User: The target is 3-oxoacyl-[acyl-carrier-protein] reductase MabA.

Target sequence: MGRVDDKVAVITGGSRGMGAEHARALVAEGAKVVIGDILDDEGKALAAELGAAARYVHLDVTSPEDWQTAVTTAVDEFGRVNVLVNNAGIVNGSTIQQFRLDKWKQILDVNLTGTFLGIQAVADLMIEAGGGSIINVSSVEGLRGSPWAHGYVATKWGVRGLAKSVALELAPHNVRVNSIHPGLVRTPMTEGIPEDMVKVPMGRAAQSSEVSTFVVFLASDESSYATGAEFVMDGGLSADVPHK

Starting binder: SNEPVYLSEIEQLFEYFIAILREIMASGDPNSPDSKRRRKLAKKIHKQLAKELNDEDLKKLDIEKRLDSLQ

Modelled complex:
Amino acid sequence: MGRVDDKVAVITGGSRGMGAEHARALVAEGAKVVIGDILDDEGKALAAELGAAARYVHLDVTSPEDWQTAVTTAVDEFGRVNVLVNNAGIVNGSTIQQFRLDKWKQILDVNLTGTFLGIQAVADLMIEAGGGSIINVSSVEGLRGSPWAHGYVATKWGVRGLAKSVALELAPHNVRVNSIHPGLVRTPMTEGIPEDMVKVPMGRAAQSSEVSTFVVFLASDESSYATGAEFVMDGGLSADVPHK
Amino acid sequence: SNEPVYLSEIEQLFEYFIAILREIMASGDPNSPDSKRRRKLAKKIHKQLAKELNDEDLKKLDIEKRLDSLQ
Repeated sequence: MGRVDDKVAVITGGSRGMGAEHARALVAEGAKVVIGDILDDEGKALAAELGAAARYVHLDVTSPEDWQTAVTTAVDEFGRVNVLVNNAGIVNGSTIQQFRLDKWKQILDVNLTGTFLGIQAVADLMIEAGGGSIINVSSVEGLRGSPWAHGYVATKWGVRGLAKSVALELAPHNVRVNSIHPGLVRTPMTEGIPEDMVKVPMGRAAQSSEVSTFVVFLASDESSYATGAEFVMDGGLSADVPHK
Repeated sequence: SNEPVYLSEIEQLFEYFIAILREIMASGDPNSPDSKRRRKLAKKIHKQLAKELNDEDLKKLDIEKRLDSLQ
């Protein structure tokens, strides 16, 4: 019996990287998943890998129409939506003086508006089902600031605050809303970076599976009393205040 | 492509870039071996991010000049 046997999750940005690992981890523990992304070939390949437990949909998170297709697919194929993982995001960066307004709007649209649209798309379904779990993937950049990452920081703080606001409204319906805040994570693109380049208190970056463990926990009934909360898995990175 | 790409690997590379920049800014000695190693790596990651994102503003960011102004 898996930890998430009764769960049907929509996962955005789910075709590669951490999103793909979250999908694999949820299926391994008994969930059904709808993988939503704009990387159609990779998403279809992952759905084929996961078999009957997975479907892929094209999902531009800024499109209300794509969200309707994603939730309809989950209901038609798997009968419900009771987990949402808002994992899709983009990055950009510039000095504050040079940060173009159109790039600012773009990152707000994807990272923040896209998260809002996802929550909006599932709320009534989860209320009617008597519960659900919404997981906003933020970052340590949603707990601190950084130079040049102004839009990214704003949106990662924004999805954290949105989780708290929606959590309070939906708590009477047993729909939980939380944010996760990974630190540095090993992926194929980062595997060659020496561990001493960033002073992480645990002395290393996380594996993607160490983040996915929290996604499974928050999707499962094991986390039934957690809502409006931040779950930080950063090896201690944000717990210290650099003095030197 | 006209659509932004939702690649968490790129987000993680970006997170590393930002974290290394913070380490450089916290350093008191821009000429130390550690500072030189981090600056070299930051330039390499910046180049990779600019390529992966196809982002003209990021391509134009002269991180060496910016890092010098923060010291």

None of these binders has been made or tested, so structures and binding effects alike are predictions.

Quick check on the binder change Glu23→Met: gain, loss, or wash?

Advisor: A predicted wash, so the starting binder remains the reference. On the binder's first helix, methionine keeps glutamate's contacts with target Val198 and Lys199 but loses the hydrogen bond to the Lys199 backbone. That bond may be dispensable, or offset by shifts elsewhere.

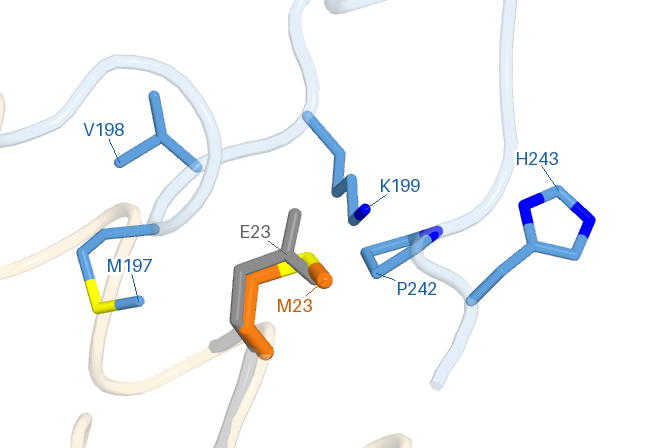
Glu23→Met near target Val198 and Lys199, with the old side chain gray, the new one orange and target residues blue. The close-ups each come from a single predicted structure, whose polar contacts are dashed; the discussion ignores those that don't recur across predictions.

User: Would Asp55→Ser be worth keeping for binding?

Advisor: Not especially; predicted binding barely changes. This loop aspartate only grazes target Asn92 and Lys103, and serine makes no lasting contact, so there seems little to lose.

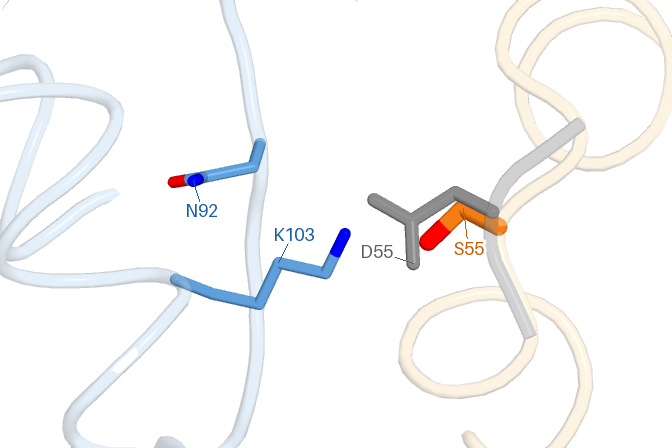
Asp55→Ser with target Asn92 and Lys103.

User: Evaluate Ile20→Lys: better binder, worse binder, or equivalent?

Advisor: A far worse binder, as predicted, so isoleucine stays. From the first helix, it rests against target Met197. The mutant cannot be placed reliably on the target, leaving its contacts unknown, but burying a charge at a hydrophobic contact is a plausible cause.

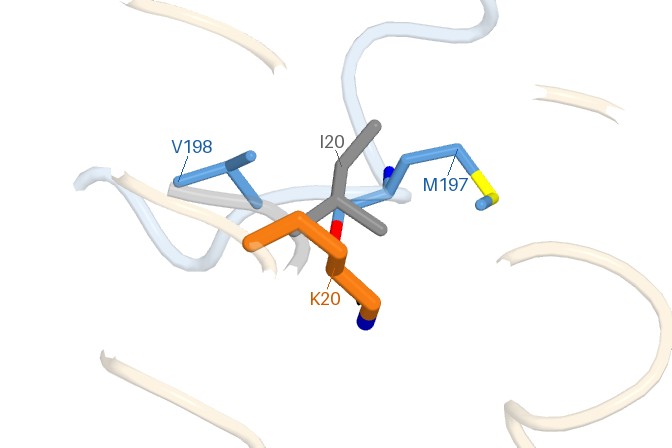
Ile20→Lys with target Met197 and Val198.

User: Is Leu61→Phe a gain, a loss, or a wash?

Advisor: A predicted gain, and this mutant becomes the reference. The loop leucine touches target Trp148, while phenylalanine also reaches target Ser94 and Thr95, so the larger ring probably covers this patch better. Elsewhere, binder Asp55 gains a salt bridge to target Lys103, and binder Glu9 loses one to target Arg16.

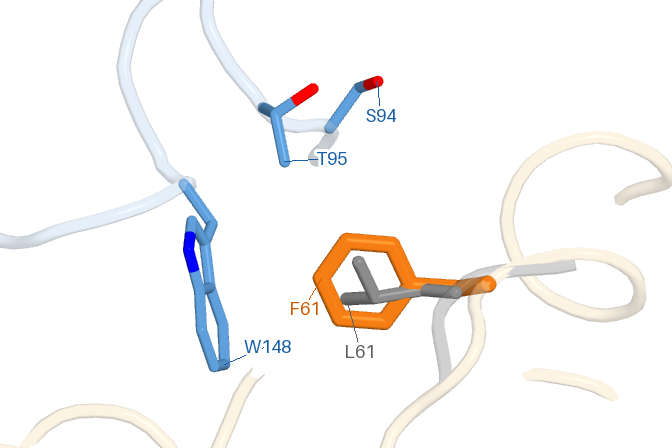
Leu61→Phe with target Ser94, Thr95 and Trp148.

User: If Arg66→Phe were adopted, would it be worth keeping?

Advisor: Yes, modelled binding improves, and it joins Phe61 in the reference. On the fourth helix, phenylalanine keeps arginine's contacts with target Thr95 and Trp148 but gives up a hydrogen bond to target Gln98. An uncharged ring may suit the tryptophan's surface better than a flexible, charged chain. Binder Phe14 now meets that tryptophan too, though binder Phe61 loses target Ser94.

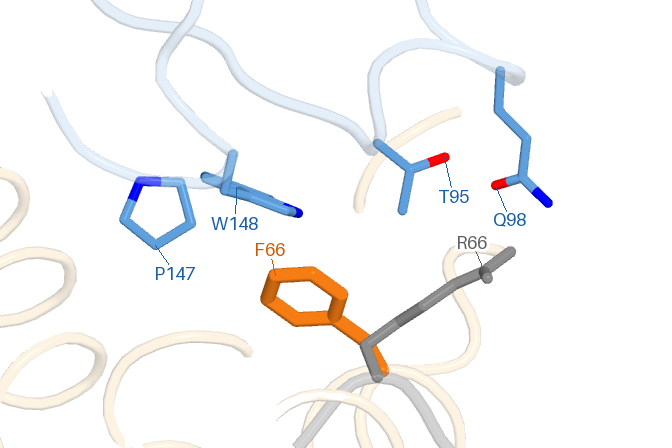
Arg66→Phe with target Thr95, Gln98 and Trp148.

User: Does Leu41→Trp make a better, worse, or equivalent binder?

Advisor: Equivalent in the predictions, so the reference stands. Leucine on the second helix touches target Met197, and tryptophan extends to target Gly192, Ile193 and Pro194 as well. The contacts don't explain why that wider reach brings no benefit.

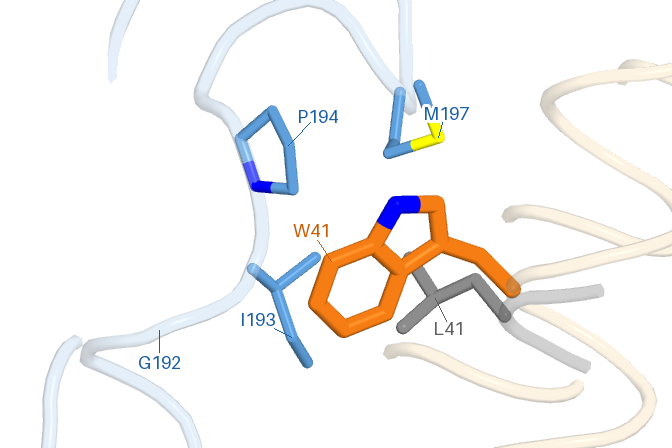
Leu41→Trp with target Gly192, Ile193, Pro194 and Met197.

User: Quick check on Leu7→Asp: gain, loss, or wash?

Advisor: A computed gain, carried into the reference alongside both phenylalanines. In the loop before the first helix, leucine only brushes target Arg16 and Gly89. Aspartate settles against that arginine and forms a salt bridge, so charge pairing is the likely benefit. Binder Gln12 also picks up a hydrogen bond to the backbone of target Val185.

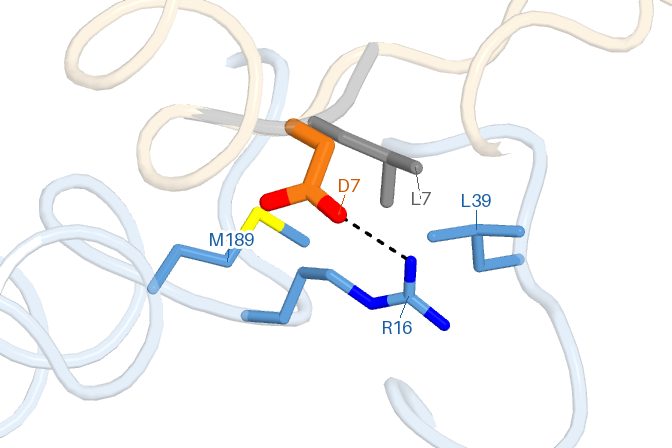
Leu7→Asp with target Arg16, Leu39 and Met189.

User: Would Phe61→Trp be worth adopting?

Advisor: Not especially; expected binding hardly moves, and phenylalanine stays. Tryptophan holds on to target Trp148 but loses target Thr95, and the salt bridge from binder Asp55 to target Lys103 disappears. A still larger ring apparently adds nothing here.

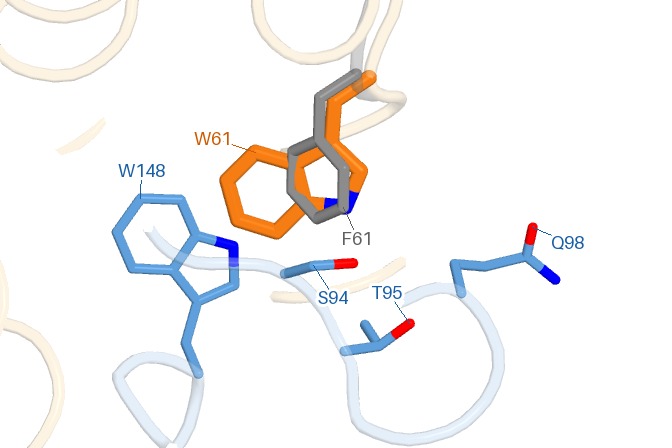
Phe61→Trp with target Thr95 and Trp148.

User: Evaluate Ala26→Lys: better, worse, or equivalent?

Advisor: Equivalent by prediction, so it is set aside. This first-helix alanine has no stable target contact, and lysine merely skims target Pro242 and Lys244. The position is probably too peripheral to matter much.

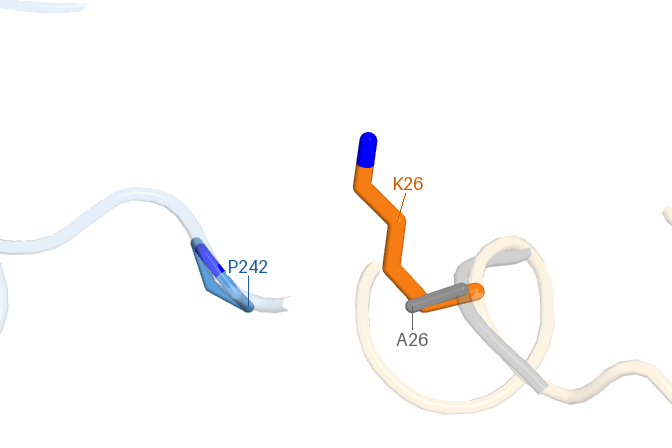
Ala26→Lys with target Pro242.

User: And Phe14→Glu: gain, loss, or wash?

Advisor: A predicted wash, leaving the reference unchanged. The ring on the first helix lies against target Val91, Asn92, Trp148, Ala149 and Tyr152, of which glutamate retains only Val91. New contacts elsewhere, including a hydrogen bond from binder Glu9 to the target Met189 backbone, might compensate, but the tolerance has no clear explanation.

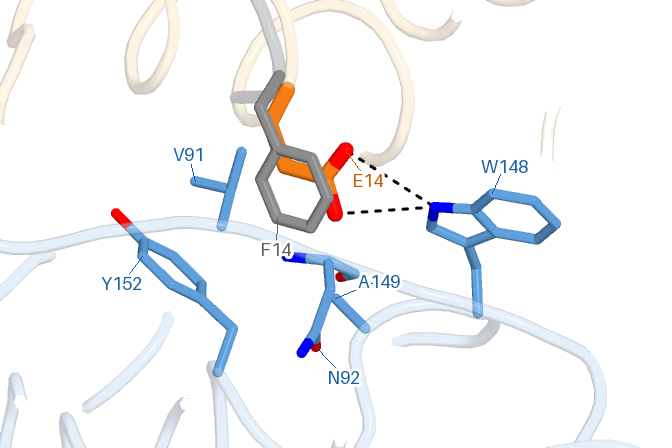
Phe14→Glu with target Val91, Trp148 and Tyr152.

User: If Pro4→Tyr were adopted, would it help binding?

Advisor: Not especially; computed binding is much the same, so proline stays. From the binder's opening loop, proline touches target Ile90, and tyrosine adds target Ile38, Gln106 and Val110. Losing proline's rigidity may cancel out the extra packing.

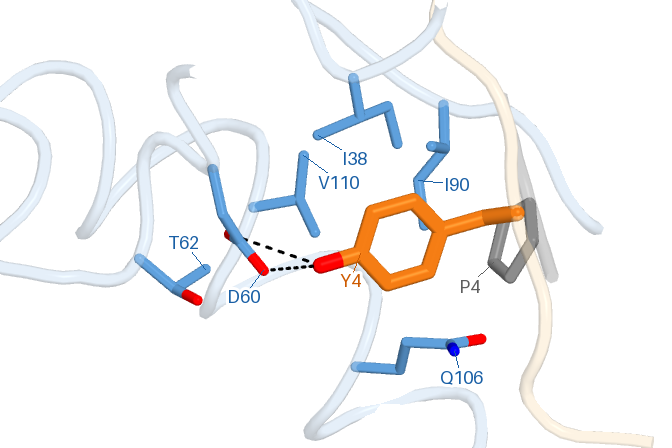
Pro4→Tyr with target Ile38, Ile90, Gln106 and Val110.

User: Is the Glu9→Asp mutant better, worse, or equivalent?

Advisor: Equivalent as modelled, and not carried forward. The shorter acid on the first helix keeps target Thr187 and Met189 but no longer reaches target Pro188, which suggests that its exact length matters little.

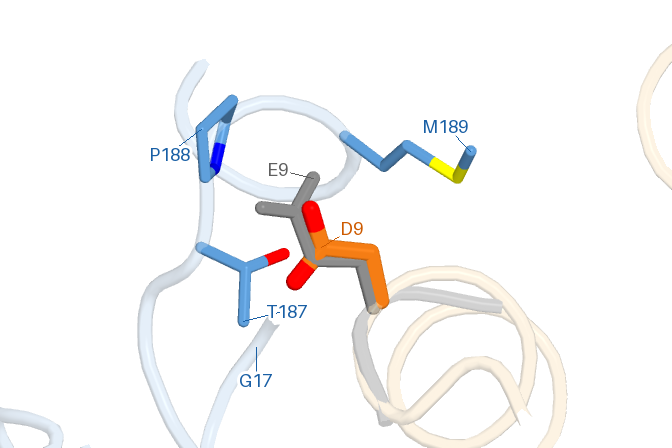
Glu9→Asp with target Thr187, Pro188 and Met189.

User: Quick check on Phe14→Leu: gain, loss, or wash?

Advisor: A wash in the predictions, so phenylalanine remains. Leucine preserves the packing against target Val91, Trp148, Ala149 and Tyr152, losing only Asn92. Since glutamate is tolerated too, neither an aromatic ring nor a hydrophobic side chain appears essential here.

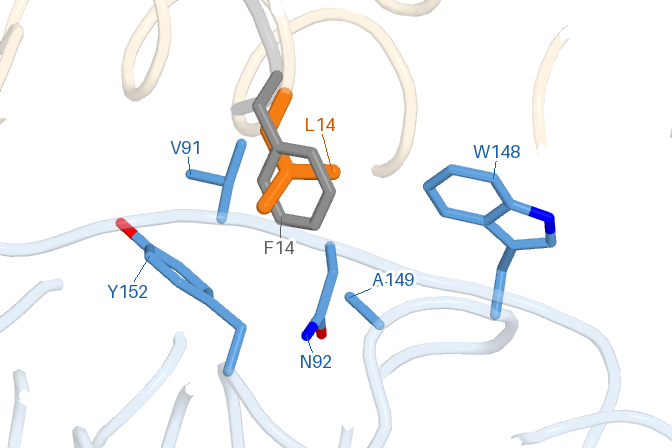
Phe14→Leu with target Val91, Asn92, Trp148 and Tyr152.

User: Would Arg38→Trp be worth keeping?

Advisor: Not especially; predicted binding barely shifts, and the reference holds. Arginine on the second helix hydrogen-bonds to the backbones of target Asp196 and Met197. Tryptophan keeps the bond and packing with Met197 but trades the Asp196 bond for contact with target Lys199, seemingly an even exchange.

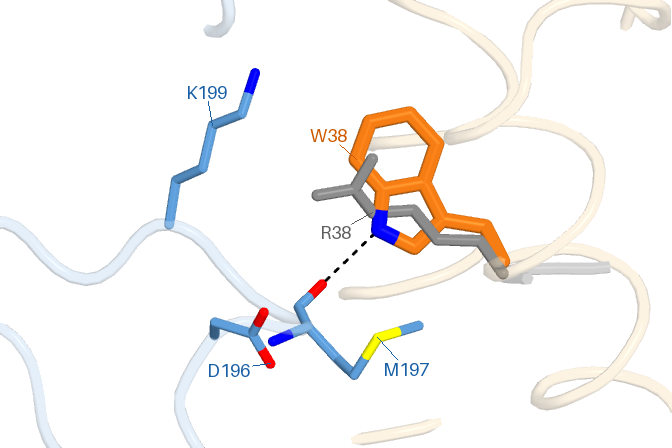
Arg38→Trp with target Asp196, Met197 and Lys199.

User: Evaluate Leu53→Arg: better binder, worse binder, or equivalent?

Advisor: Equivalent as computed, so leucine stays on the second helix. Both side chains lean on target Val91, and arginine adds a hydrogen bond to its backbone. The cost of drawing a charged group away from water may offset that bond.

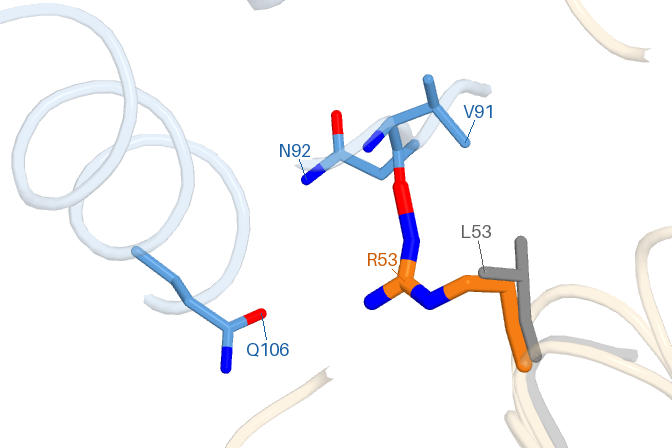
Leu53→Arg with target Val91, Asn92 and Gln106.

User: Which design comes out best overall?

Advisor: The mutant combining Leu7→Asp, Leu61→Phe and Arg66→Phe. It is predicted to bind far better than the starting binder, with a confidently modelled interface.

Final binder: SNEPVYDSEIEQLFEYFIAILREIMASGDPNSPDSKRRRKLAKKIHKQLAKELNDEDLKKFDIEKFLDSLQ

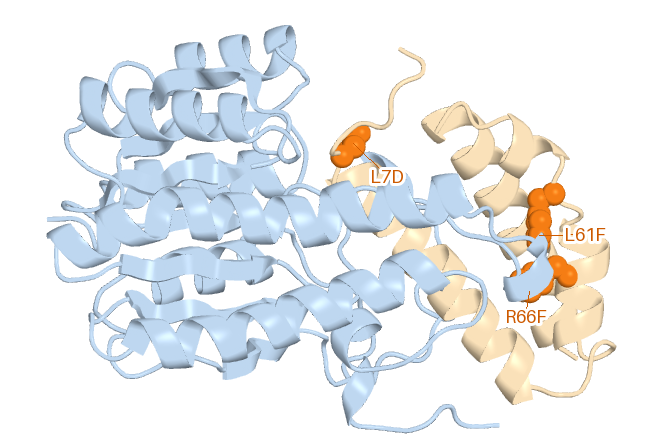
The whole final complex, with the target pale blue, the binder pale orange and side chains that differ from the start as orange spheres.

User: What does this target want from a binder?

Advisor: The predictions favor an acid at binder position 7, facing target Arg16, and phenylalanines at binder positions 61 and 66, against target Thr95 and Trp148. Tryptophan does about as well at 61. They also favor keeping the hydrophobic binder Ile20 against target Met197, where lysine is the clearest thing to avoid.

Much of the remaining modelled interface comes from the opening loop and first helix. Binder Tyr6 nestles among target Ile38, Val61 and Val110. Binder Glu11 and Arg22 form salt bridges with target Lys156 and Glu141 respectively, and binder Glu15 hydrogen-bonds to target Ser139 and Tyr152. No mutant varies these positions, so their importance is inferred from contacts alone.

Binder position 14 tolerates quite different side chains despite its broad contacts, and extra bulk at binder positions 4, 38 and 41 brings no predicted benefit. The predictions favor matching charge at target Arg16 and aromatic packing around target Trp148 over simply touching more of the surface.